Designing a minibinder for an Acinetobacter acyl-CoA thioesterase

The target is an acyl-CoA thioesterase from an unclassified Acinetobacter.

Target sequence: MTTLTQDLIQLLSVVPKDQGYFLAQSKPLFGDHIFGGQLLAQSIISASYTCTLPLHSLHANFISAGHANQPVLFKVENLRDSHSFSTRQVTAIQHGKPIYMVMLSYMNNEMGME

Starting binder: MNLFKGFSSKYLISAIIAGGFSAYLAEDPEKAKKERKELIKEAKELAKDDPELQKIVDFAEKQAEKLAKEAEEAAKKGKKIKSITIKFLN

All structures and binding effects here are computed estimates that experiments would have to confirm.

Is Tyr11Glu + Ile86Leu an upgrade on the starting binder, our first template? Prediction: no, more of a sidegrade, so the template stays. In the binder's strand, Leu86 keeps isoleucine's packing and backbone hydrogen bond with target Leu58, suggesting that either hydrophobic shape fits. In the first helix, Glu11 only grazes target Leu55, while tyrosine had no lasting contact.

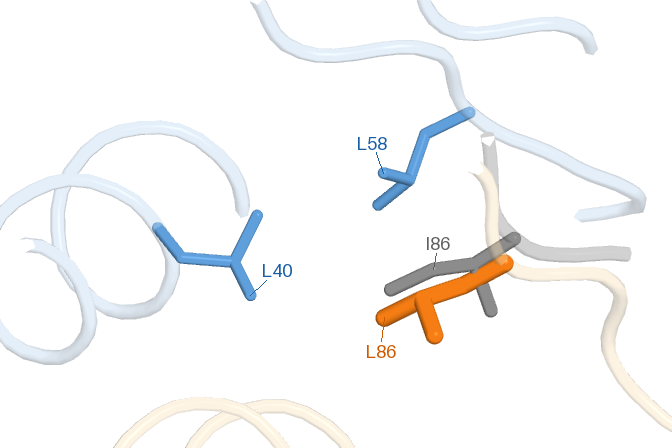
Ile86Leu beside target Leu40 and Leu58, with the old side chain gray, the new one orange and target residues blue. Each close-up shows one of several predicted models, with close polar atoms joined by dashes; only those that persist from model to model count as bonds in the text.

Is the Ile16Leu + Tyr24Phe + Glu42Asp variant likely to gain or lose affinity? Prediction: likely to gain, and it becomes the template. In the binder's second helix, Glu42 only brushed target Thr2 and Thr5. The shorter Asp42 hydrogen bonds to both and packs against target Met1 and Thr5. Threonine hydroxyls are good partners for a carboxylate, and Leu16 and Phe24 make little or no contact, so Asp42 is the likeliest cause, though it is not tested alone.

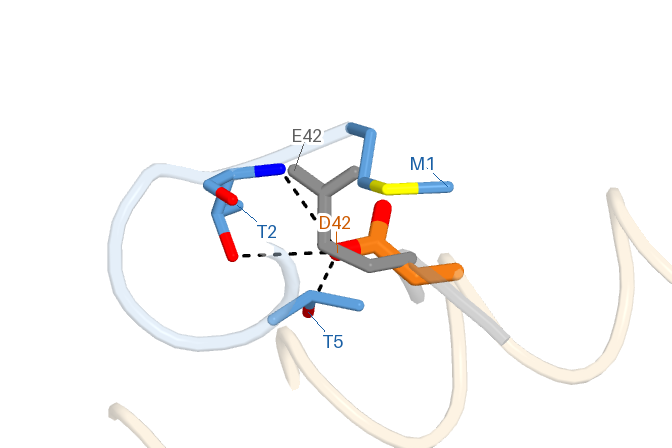
Glu42Asp with target Met1, Thr2 and Thr5.

Which tag fits Ala26His + Lys87Arg: better, worse or tie? Prediction: tie, and neither replacement is kept. Binder loop position 26 rests against target Phe30 as either alanine or histidine. Strand position 87 stays positively charged and only skims target His56 and Ser57. Some extra packing along the binder's first helix brings no clear benefit.

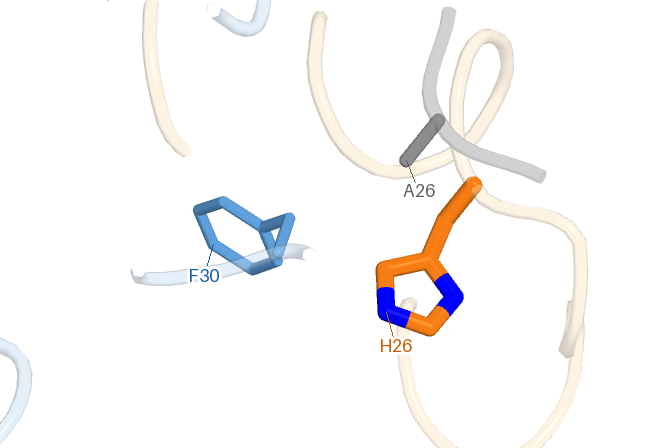
Ala26His beside target Phe30.

Would the Leu25Ala variant be expected to bind less well than the template? Prediction: no, about as well, and the template stands. Shortening this first-helix side chain removes its contact with target Phe62, while binder Lys31 gains one with target Phe30. The leucine's contact may be dispensable, or the new one may offset it.

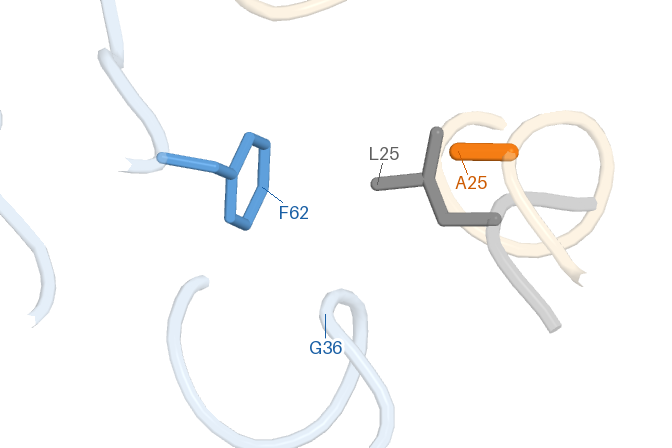
Leu25Ala with target Gly36 and Phe62.

Is Phe7Ser + Ala26Ser + Asp42Lys modelled as a stronger or weaker binder than the template? Prediction: weaker, so it is dropped. The long, positive Lys42 loses the hydrogen bonds to target Thr2 and Thr5. In the binder's loops, Ser7 gives up phenylalanine's packing against target Leu12 and Ile45, and Ser26 leaves target Phe30. Any of these losses could contribute.

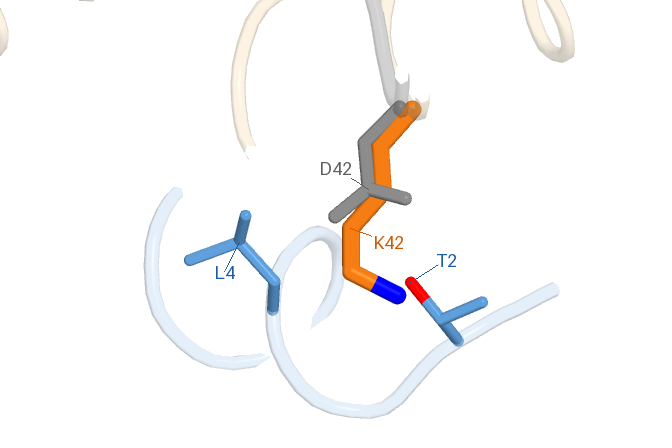
Asp42Lys near target Thr2 and Leu4, with the old binder overlaid on the new pose.

Does Glu38Asp + Leu39Ala + Phe88Tyr strengthen the binder's predicted hold? Prediction: no, binding gets weaker, and the template stays. In the second helix, Asp38 no longer reaches target Thr2, and Ala39 loses target Leu4, Thr5 and Leu8. Just past the strand, Tyr88 keeps its contacts with target His56 but loses Leu55, Ser57 and Leu58, perhaps because its hydroxyl suits the leucines poorly. The binder also shifts, making the causes hard to separate.

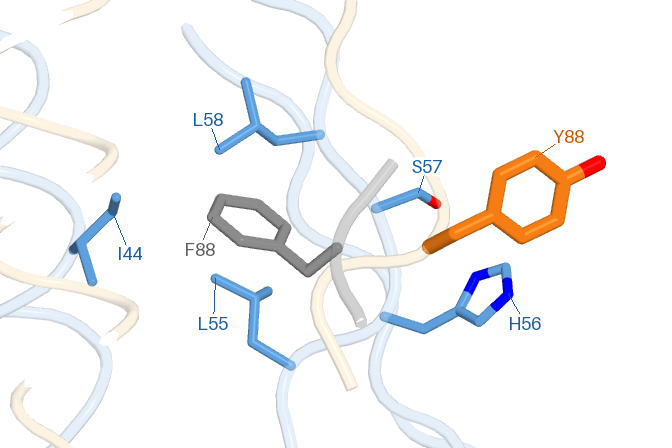
Phe88Tyr with target Ile44 and Leu55 through Leu58.

Is Tyr11Asp + Glu27Asp + Asn90Tyr an upgrade? Prediction: yes, an upgrade, and the new template. At the binder's tail, Asn90 made only glancing contact, whereas Tyr90 lies against target Leu55 and forms a backbone hydrogen bond with it. The ring may help hold the backbone in place. Position 11 trades target Ile44 and Leu55 for Ile45, and loop residue Asp27 has no stable contact. No replacement is isolated here.

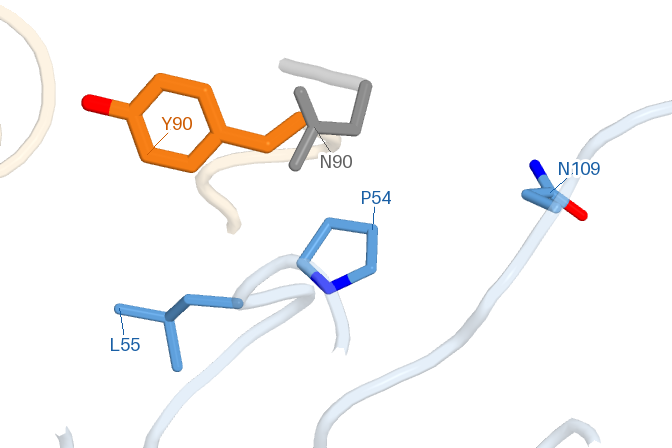
Asn90Tyr with target Pro54, Leu55 and Asn109.

Is Asp11Tyr + Gly20Ala + Ser22Ile likely to gain or lose affinity? Prediction: likely to lose, so it is set aside. All three lie in the binder's first helix. Ser22 sat against target Gly36 and hydrogen bonded to the Gly37 backbone; the bulkier, nonpolar isoleucine meets target Phe62 instead. Ala20 reaches target Phe35 and Tyr11 target Ile44, but the binder moves and its Phe7 loses its packing. The added bulk may unseat the helix.

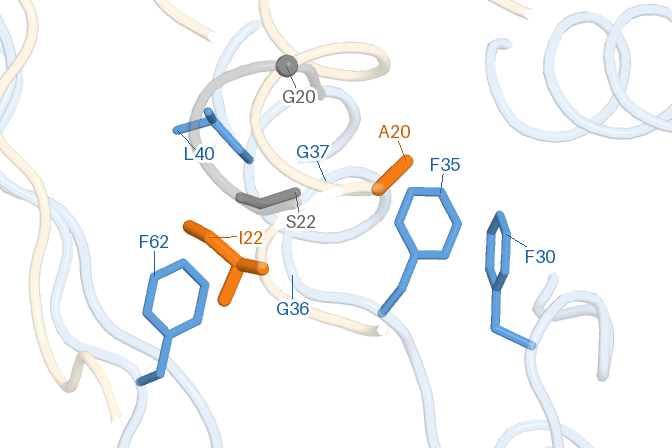
Ser22Ile and Gly20Ala with target Phe30, Phe35, Gly36, Gly37, Leu40 and Phe62.

How would you tag Glu35Ile: better, worse or tie? Prediction: better, and it is carried forward. This second-helix position touches target Leu4 and Phe30 both before and after. The gain belongs to this one replacement, and a plausible reason is that these hydrophobic partners prefer an uncharged neighbor to a carboxylate, which is costly to shield from water.

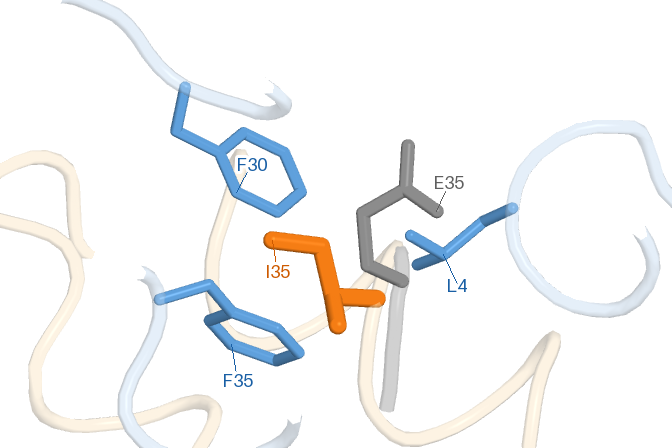
Glu35Ile with target Leu4, Phe30 and Phe35.

Would Ile35Thr + Lys87Pro be expected to bind less well than the template? Prediction: no, it would bind better, and it takes over as template. Thr35 remains uncharged and branched, and still meets target Leu4 and Phe30. Pro87 hardly contacts the target, but neighboring Ile86 now reaches target Leu40. Proline may stiffen the strand in a useful shape, though the contacts do not reveal which replacement helps.

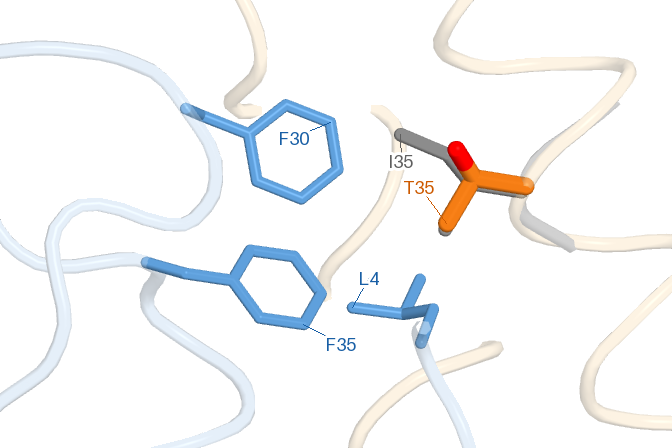
Ile35Thr with target Leu4, Phe30 and Phe35.

Is Asp11Tyr + Lys82Arg + Tyr90Asn computed to be a stronger or weaker binder? Prediction: much weaker, and it is discarded. Asn90 loses the packing and backbone bond with target Leu55, along with a hydrogen bond to target Asn109. Loop residue Arg82 preserves the backbone bond to target Phe62, and Tyr11 spreads across target Ile44, Ile45 and Ser48. The loosened tail is a natural suspect, although Tyr11 may also disturb the fit.

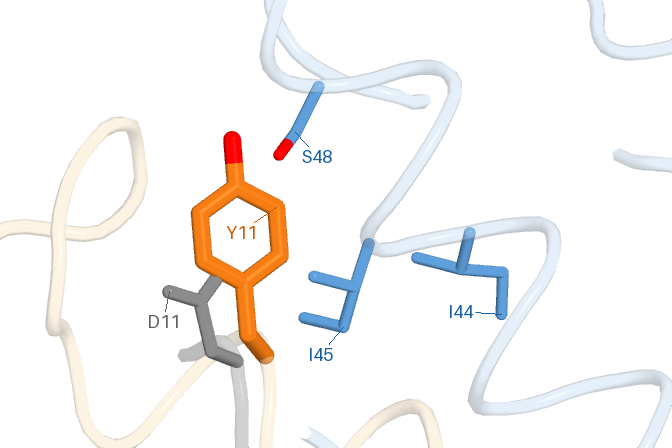
Asp11Tyr with target Ile44, Ile45 and Ser48.

Does Glu30Lys + Ile56Val + Tyr90Asn strengthen modelled binding? Prediction: no, binding gets far weaker, so the template holds. Binder positions 30 and 56, in the second and third helices, have no lasting target contact either way. Asn90 finds target Pro54, Met107 and Asn109 but leaves Leu55, and binder Leu89 loses its backbone bond to target His56. This again points to Tyr90, without excluding indirect effects from the other replacements.

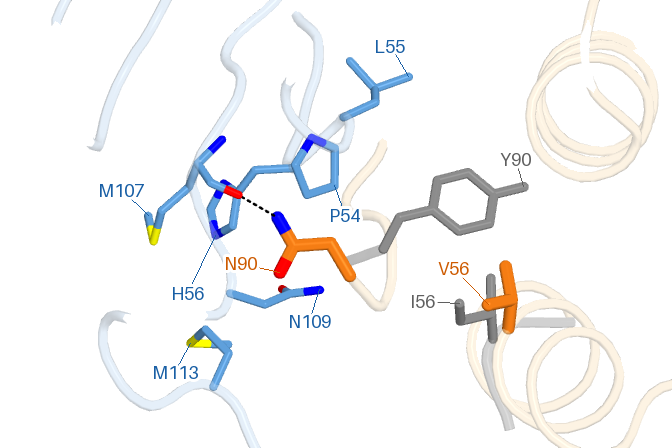
Tyr90Asn and Ile56Val, with target residues including Pro54, Leu55, His56, Met107 and Asn109.

Is Ser22Asn an upgrade? Prediction: no, a large downgrade, and serine stays. Asn22 hydrogen bonds to the backbones of target Gly36 and Gly37, so the contacts alone do not explain the drop. Glycines allow a very close approach, and there may be room only for a small side chain, which would also fit the earlier variant containing Ile22.

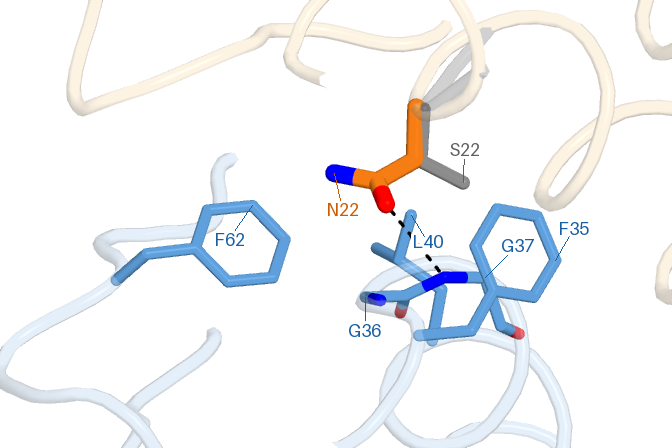
Ser22Asn with target Phe35, Gly36, Gly37, Leu40 and Phe62.

Is Phe4Leu + Ala15Tyr + Ser83Phe likely to gain or lose affinity? Prediction: likely to lose a great deal, and none is kept. In the binder's opening loop, Leu4 loses the ring's contacts with target Met1 and Ile9. First-helix Tyr15 adds target Leu8 to its contact with Leu12, but binder Asp11 and Leu12 lose their packing, which suggests crowding. Strand position 83 meets target Asn61 either way.

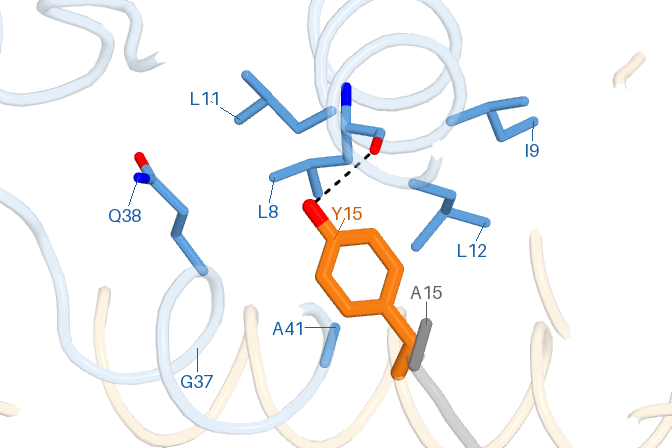
Ala15Tyr among target residues including Leu8, Ile9, Leu12 and Ala41.

Is the tag for Phe4Leu + Leu39Asn + Pro87Leu better, worse or tie? Prediction: worse by a wide margin, leaving the template unchanged. Binder Leu39 nestled against target Leu4, Thr5 and Leu8, a largely hydrophobic patch that polar asparagine scarcely touches. Binder Leu4 keeps target Ile9 but loses Met1. Position 87 remains peripheral, while neighboring Ile86 loses target Leu40. All three replacements may share the cost.

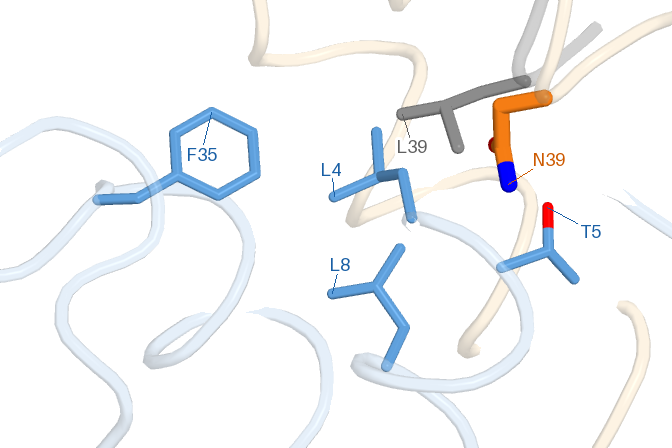
Leu39Asn with target Leu4, Thr5, Leu8 and Phe35.

Would Asp11Met + Ala15Trp + Gly19Trp be expected to bind less well than the template? Prediction: yes, far less well, and it is rejected. These first-helix positions lose their contacts with target Ile45, Leu12 and, more faintly, Phe35 and Gly37. Binder Phe7, Leu12 and Leu16 also lose packing. Two tryptophans are probably too large for this closely fitting helix face.

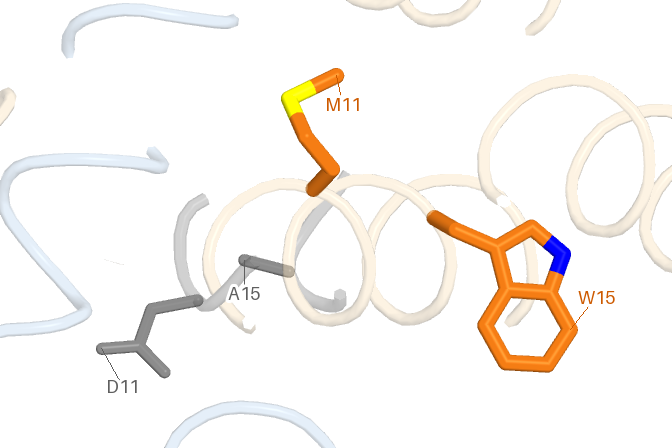
Ala15Trp and Asp11Met, with the old binder overlaid on the new pose and no target residue near enough to draw.

The best design overall is the template left by Ile35Thr + Lys87Pro. Relative to the start it carries Tyr11Asp + Ile16Leu + Tyr24Phe + Glu27Asp + Glu35Thr + Glu42Asp + Lys87Pro + Asn90Tyr, and it is predicted to bind far better, with a confidently modelled interface.

Final binder: MNLFKGFSSKDLISALIAGGFSAFLADDPEKAKKTRKELIKDAKELAKDDPELQKIVDFAEKQAEKLAKEAEEAAKKGKKIKSITIPFLY

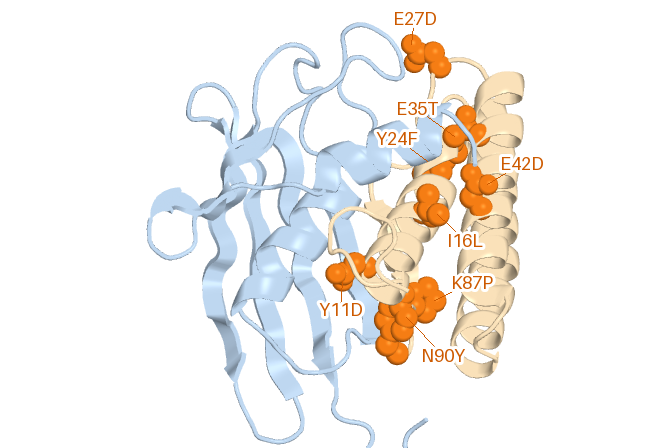
The final complex, with the target pale blue, the binder pale orange and side chains that differ from the start as orange spheres.

The predictions favor a binder whose residues 82 to 90 pair backbone to backbone along target Leu55 to Phe62, with isoleucine or leucine at 86, phenylalanine at 88 and tyrosine at 90. Against the start of the target chain, they favor a short hydrogen-bonding aspartate at binder position 42, a hydrophobic leucine at 39, an uncharged residue at 35 (best as threonine, together with Pro87), and probably phenylalanines at 4 and 7.

On the binder's first helix, they favor serine at 22 and, less certainly, aspartate at 11 and small residues at 15, 19 and 20. They argue against adding bulk to that face, shrinking Leu39 or making it polar, and giving up the ring at 90. The evidence is most direct at positions 22 and 35, where single replacements change the predicted outcome.